This site asks a binder to satisfy charge and hydrophobicity at close quarters. On its helical face, aspartates and glutamates lie among aromatic side chains, while the neighbouring strands expose backbone groups and further charges. The target is a predicted HicB-family nuclease of the RNase H fold from Succinivibrio dextrinosolvens, possibly a single domain of it, and the binder is an antibody Fv.

Target sequence: MEKDNLLKYKNYIGSIEYNLKDKVLFGKFLFIDDLISYEGETLGDLEGNFKEAVDDYLQTCAEFGKKPQKSYRGSFNIRTTPLIHHRLSYYAKAKGVSLNRLITDIFNSYIENNQKNI

Starting design: VH: EVQLVESGGGLVQPGGSLRLSCAASGFPSPPRVMHWVRQAPGKGLEWVAAINSDSGSTYYADSVKGRFTISADTSKNTAYLQMNSLRAEDTAVYYCSRGQYSGIFAVWGQGTLVTVSS VL: DIQMTQSPSSLSASVGDRVTITCRASQDIDNFLAWYQQKPGKAPKLLIYSASTLLSGVPSRFSGSRSGTDFTLTISSLQPEDFATYYCQQHLRRPLTFGQGTKVEIK

All structures and binding effects here are computed, not measured. Numbering runs sequentially along each chain and follows no antibody scheme. Binder residues are marked VH or VL, and unmarked residues are the target's. Each variant is built on and compared with the incumbent, the best design so far.

## Variant 1: VH R98Q

In CDR-H3, VH R98 forms salt bridges with D56 and E63 and a hydrogen bond with Q59. In mutant VH R98Q, predicted binding is diminished, and the starting design stays. Glutamine finds no lasting partner, and several CDR-H1 contacts disappear. Losing the positive charge between the acids is the likely cost.

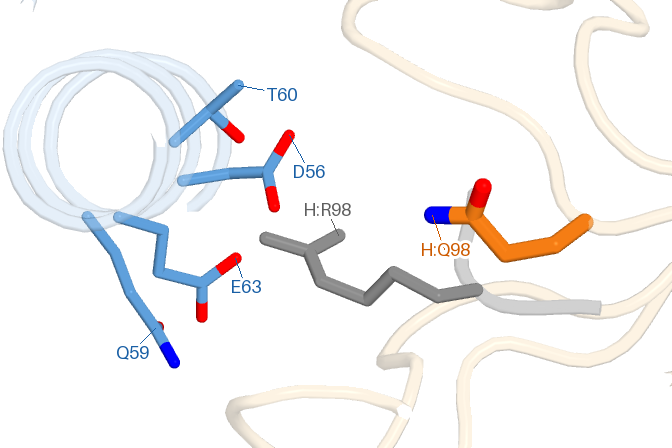
VH R98Q, with the old side chain gray, the new one orange, and target D56, Q59, T60 and E63 blue. The close-ups each come from a single predicted structure, whose polar contacts are dashed; the text goes by what most predictions agree on, which may be fewer bonds.

## Variant 2: VH N52D and VH G99V

VH N52 in CDR-H2 hydrogen-bonds to target E52, while VH G99 in CDR-H3 grazes D56. The doubly mutated form is predicted to grip the target about as tightly and is not kept. Aspartate puts a negative charge beside E52, and valine brushes T60 and F64. New contacts from VH Y101 to D34, I36 and K66 may offset the repulsion.

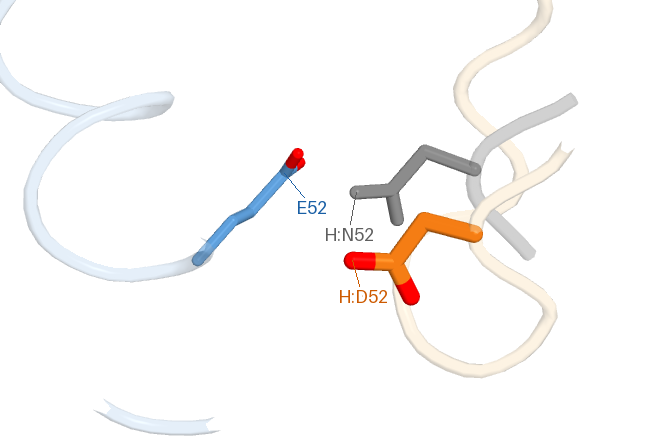
VH N52D beside target E52.

## Variant 3: VH P28R

VH P28 in CDR-H1 rests against E63. Think of VH P28R as neutral for predicted binding, leaving the incumbent in place. Arginine lies against A62 and hydrogen-bonds to its backbone. It forms no salt bridge with E63, which may be why the added charge brings no benefit.

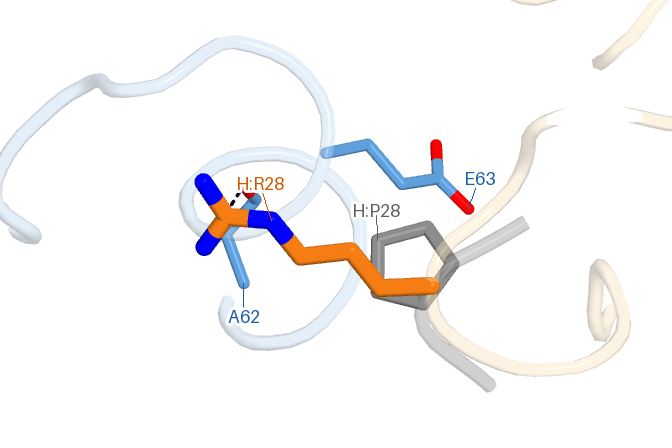
VH P28R with target A62 and E63.

## Variant 4: VL F32W and VL H91N

VL F32 in CDR-L1 nestles among K28, L35, I36 and S37, and VL H91 in CDR-L3 just reaches S37. In this double mutant, predicted binding is greatly diminished, and both mutations are dropped. The new side chains keep the same neighbours, but the salt bridge from VL D30 to K28 is lost. The larger ring may disturb K28, although neither mutation is tested alone.

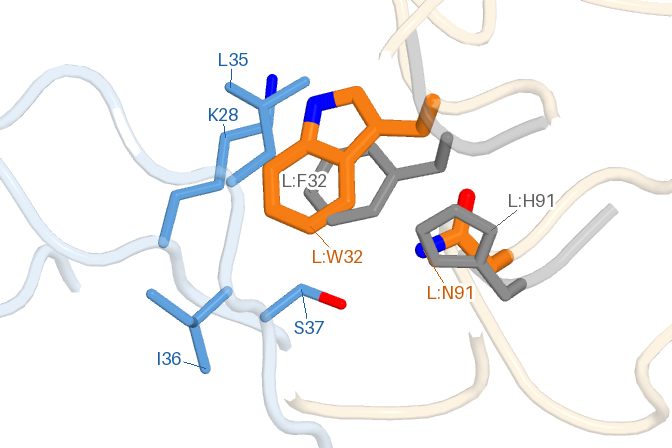
VL F32W and VL H91N with target K28, L35, I36 and S37.

## Variant 5: VH R32P

VH R32 in CDR-H1 lies against D55 and shares a backbone hydrogen bond with Q59. The VH R32P form is expected to hold the target about as firmly and is not adopted. Proline only skims D56 and Q59, and VH P30 and VH R98 lose their bonds to Q59. These particular bonds appear dispensable.

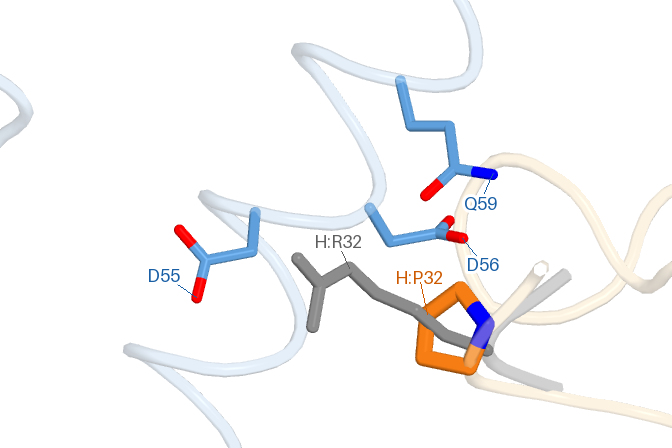
VH R32P with target D55, D56 and Q59.

## Variant 6: VH R98F and VH Y101L

VH R98 pairs with D56 and E63. Further along CDR-H3, VH Y101 contacts Y57, T60 and F64 and has a backbone hydrogen bond with D56. Think of this pair as a predicted downgrade, so the incumbent stands. Phenylalanine makes no stable contact, and leucine keeps only Y57. Lost charge and reduced packing may both contribute, even though VH R32 picks up a salt bridge to D56.

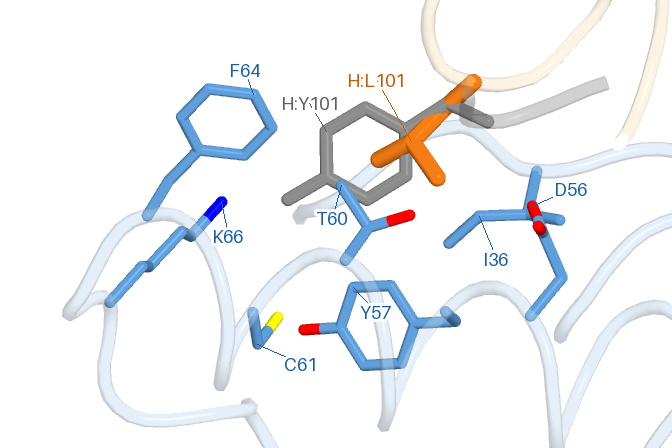
VH Y101L with target residues including D56, Y57, T60 and F64.

## Variant 7: VH R98N

A short amide replaces the arginine that engages D56, Q59 and E63. Mutant VH R98N shows diminished computed binding and is set aside. Asparagine does not settle on the target, and VH S29 and VH R32 lose their bonds to Q59. As with glutamine, a neutral amide seems a poor substitute for the charge.

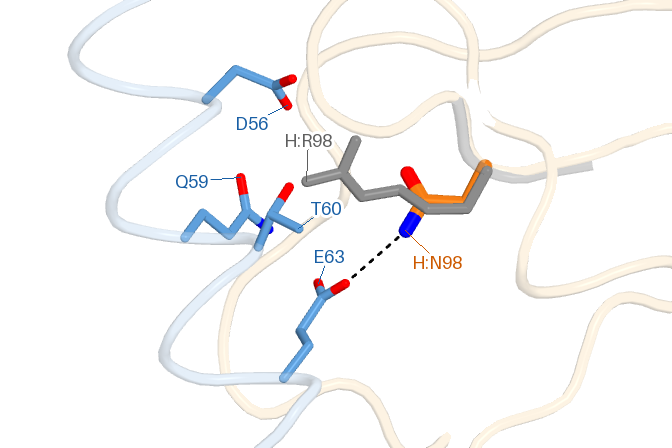
VH R98N with target D56, Q59, T60 and E63.

## Variant 8: VH R98H

Histidine now replaces the arginine bridging D56 and E63. The VH R98H form grips about as tightly in the model, and arginine stays. Histidine hydrogen-bonds to E63, while VH Y101 gains contact with I36 and VL Q27 bonds to D22. Together, these gains may make up for the missing salt bridges.

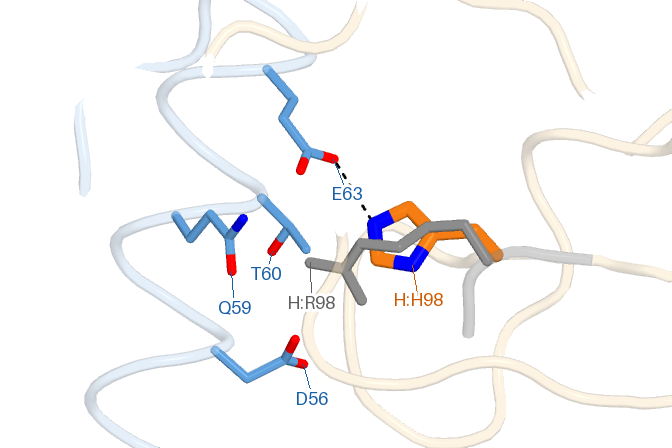
VH R98H with target D56, Q59, T60 and E63.

## Variant 9: VH P28Y

Tyrosine replaces the CDR-H1 proline that sits against E63. Think of VH P28Y as a downgrade to predicted binding, and it is not kept. Tyrosine also sits against E63, and nothing changes elsewhere, so the contacts do not explain the loss.

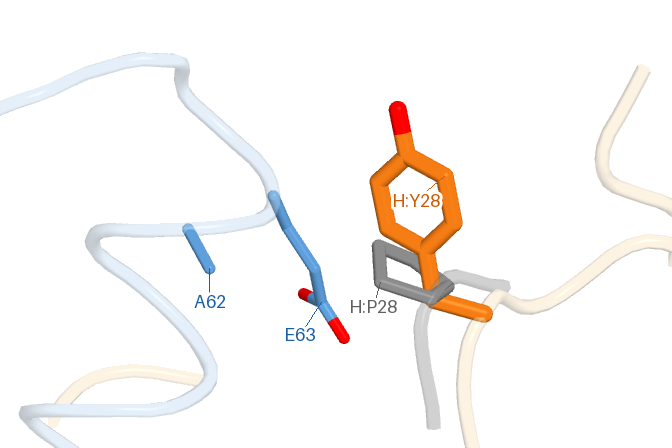
VH P28Y with target A62 and E63.

## Variant 10: VH D54N and VH Y101F

VH D54 in CDR-H2 has no settled partner, while VH Y101 meets D56, Y57, T60 and F64. In this double mutant, predicted binding is enhanced, and it becomes the incumbent. Asparagine hydrogen-bonds to E52, which also gains a salt bridge from VH R32 but loses its bond to VH S55. Phenylalanine lies among I36, Y57, T60, C61 and K66. Removing an acid near E52 and reseating the ring are both plausible benefits, but their shares cannot be separated.

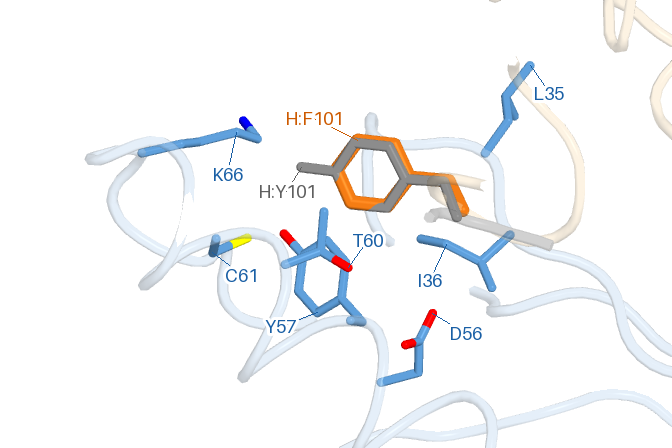
VH Y101F with target residues including I36, Y57, T60, C61 and K66.

## Variant 11: VH S102N and VL R94S

VH S102 in CDR-H3 bonds to the S37 backbone, and VL R94 in CDR-L3 holds E39 through a salt bridge and a backbone hydrogen bond. This form is predicted to grip about as tightly, and neither mutation is retained. Both backbone bonds survive, and VL S94 offers E39 a hydrogen bond in place of the salt bridge, suggesting that a neutral donor can serve here.

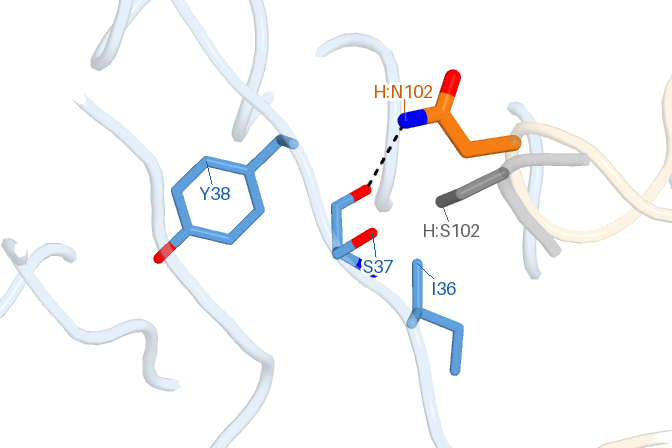
VH S102N with target I36, S37 and Y38.

## Variant 12: VH S29R and VL L92M

VH S29 in CDR-H1 touches Q59. VL L92 in CDR-L3 leans on F26 and K28 and has a backbone hydrogen bond with S37. Think of the pair as a downgrade to modelled binding, leaving the incumbent unchanged. Arginine still touches Q59, methionine keeps only the S37 bond, and the contacts of VH F27 with E63 and VL D1 with D22 vanish. Either mutation could be responsible.

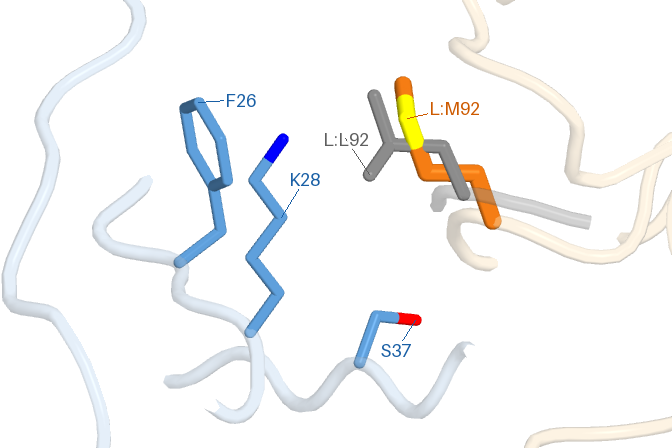
VL L92M with target F26, K28 and S37.

## Variant 13: VH S29G and VL F32Y

VH S29 lies against Q59, and VL F32 against K28, L35, I36 and S37. In this double mutant, predicted binding is preserved, and the incumbent stays. Glycine hardly reaches Q59, while tyrosine keeps the ring's contacts and adds a hydrogen bond to the I36 backbone. That gain may be balanced by VL L92 leaving F26 and K28.

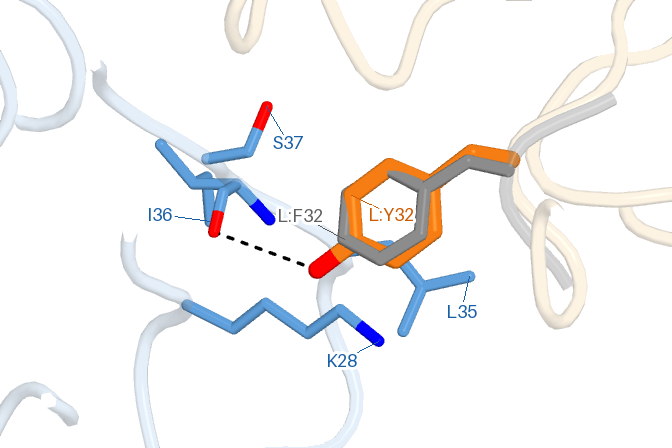
VL F32Y with target K28, L35, I36 and S37.

## Variant 14: VH Q100M

VH Q100 in CDR-H3 rests on T60 and F64. The VH Q100M form is predicted to grip the target more tightly and becomes the incumbent. Methionine contacts only F64, while VH S29 and VH R32 regain hydrogen bonds with Q59. A flexible nonpolar side chain probably suits the aromatic ring better than an amide does.

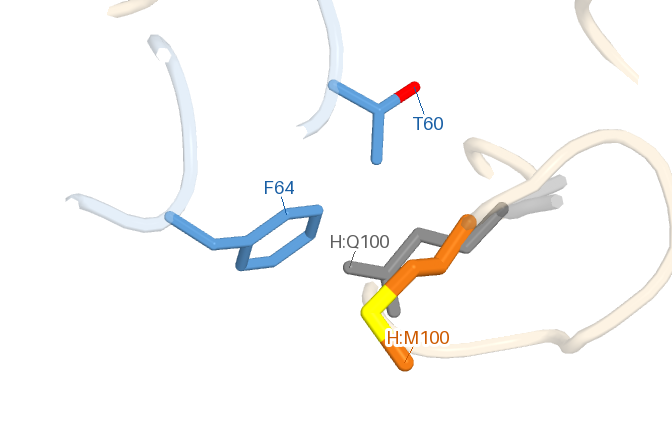
VH Q100M with target T60 and F64.

## Variant 15: VH G103N

VH G103 in CDR-H3 makes no persistent contact with the target. Think of VH G103N as neutral for computed binding, so glycine remains. Asparagine merely brushes S37, apparently fitting without adding anything useful.

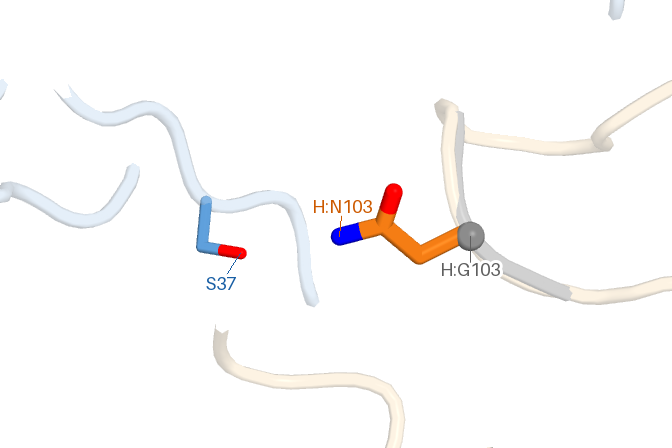
VH G103N beside target S37.

## Variant 16: VH R98Q

In the current incumbent, VH R98 still bridges D56 and E63 and bonds to Q59. Mutant VH R98Q again shows diminished predicted binding and is discarded. This time glutamine hydrogen-bonds to E63, as histidine does in variant 8, which suggests that this bond alone cannot replace the salt bridges.

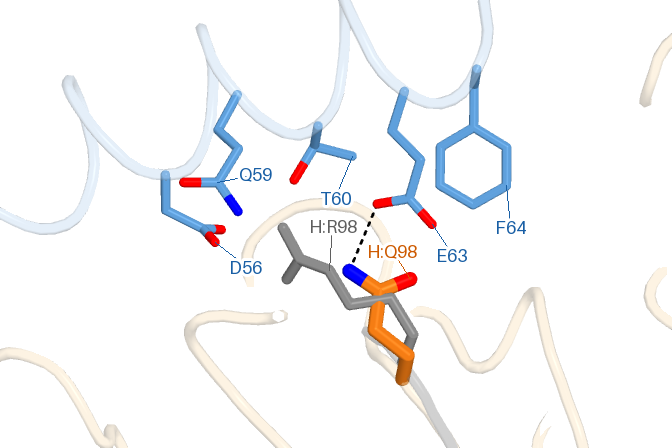
VH R98Q with target D56, Q59, T60, E63 and F64.

## Variant 17: VH F101Y and VH S102G

VH F101 now contacts D34, I36, Y57 and K66, and VH S102 grazes D56. This form is expected to grip about as tightly and is not carried forward. Tyrosine gains a hydrogen bond to D34 but loses K66, and glycine still grazes D56. Either ring seems acceptable, hinting that VH D54N matters in variant 10, though the accompanying mutations prevent a clean comparison.

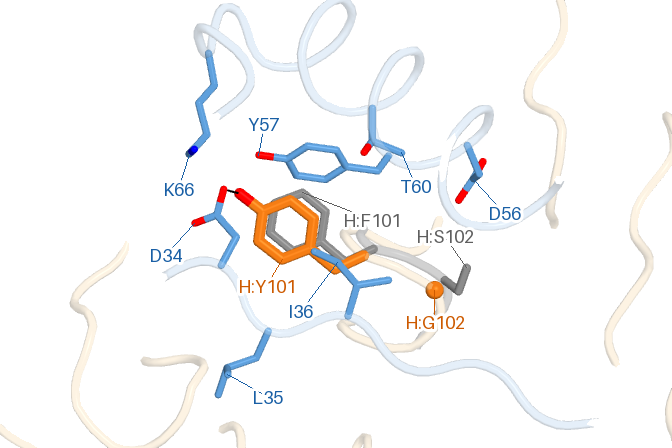
VH F101Y and VH S102G with target residues including D34, I36, D56, Y57 and K66.

## The final design

The best design is variant 14, which carries VH D54N, VH Q100M and VH Y101F with VL unchanged. It is predicted to bind far better than the start, and its modelled interface is moderately confident.

Final sequence: VH: EVQLVESGGGLVQPGGSLRLSCAASGFPSPPRVMHWVRQAPGKGLEWVAAINSNSGSTYYADSVKGRFTISADTSKNTAYLQMNSLRAEDTAVYYCSRGMFSGIFAVWGQGTLVTVSS VL: DIQMTQSPSSLSASVGDRVTITCRASQDIDNFLAWYQQKPGKAPKLLIYSASTLLSGVPSRFSGSRSGTDFTLTISSLQPEDFATYYCQQHLRRPLTFGQGTKVEIK

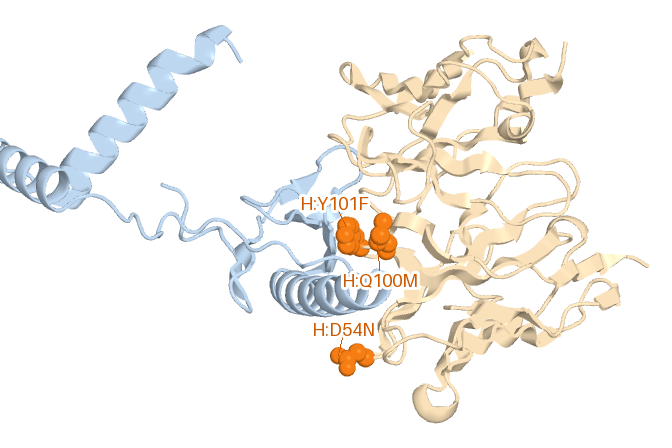
The final complex, with the target pale blue, the binder pale orange, and the side chains that differ from the start as orange spheres.

## What the predictions favor

Along the acidic helix, the predictions favor positive charge and neutral hydrogen-bond donors. The clearest case is arginine at VH 98, spanning D56 and E63. Histidine is tolerated there, but glutamine and asparagine weaken predicted binding. Around E52, the favored arrangement is asparagine at VH 52 and VH 54 with arginine at VH 32, although the starting design tolerates changes at VH 52 and VH 32.

The nonpolar surface is best met by methionine at VH 100, against F64, and an aromatic ring at VH 101, against I36 and Y57. On the strand side, VL 32 takes phenylalanine or tyrosine over K28 and L35 to S37. VL D30 pairs with K28 and VL R93 with D22, while VL 92 and VL 94 make backbone hydrogen bonds with S37 and E39.

The predictions argue against tyrosine at VH 28, against VH R98F with VH Y101L, against VH S29R with VL L92M, and most strongly against VL F32W with VL H91N. The paired warnings apply to the combinations, since none of those mutations is tested alone.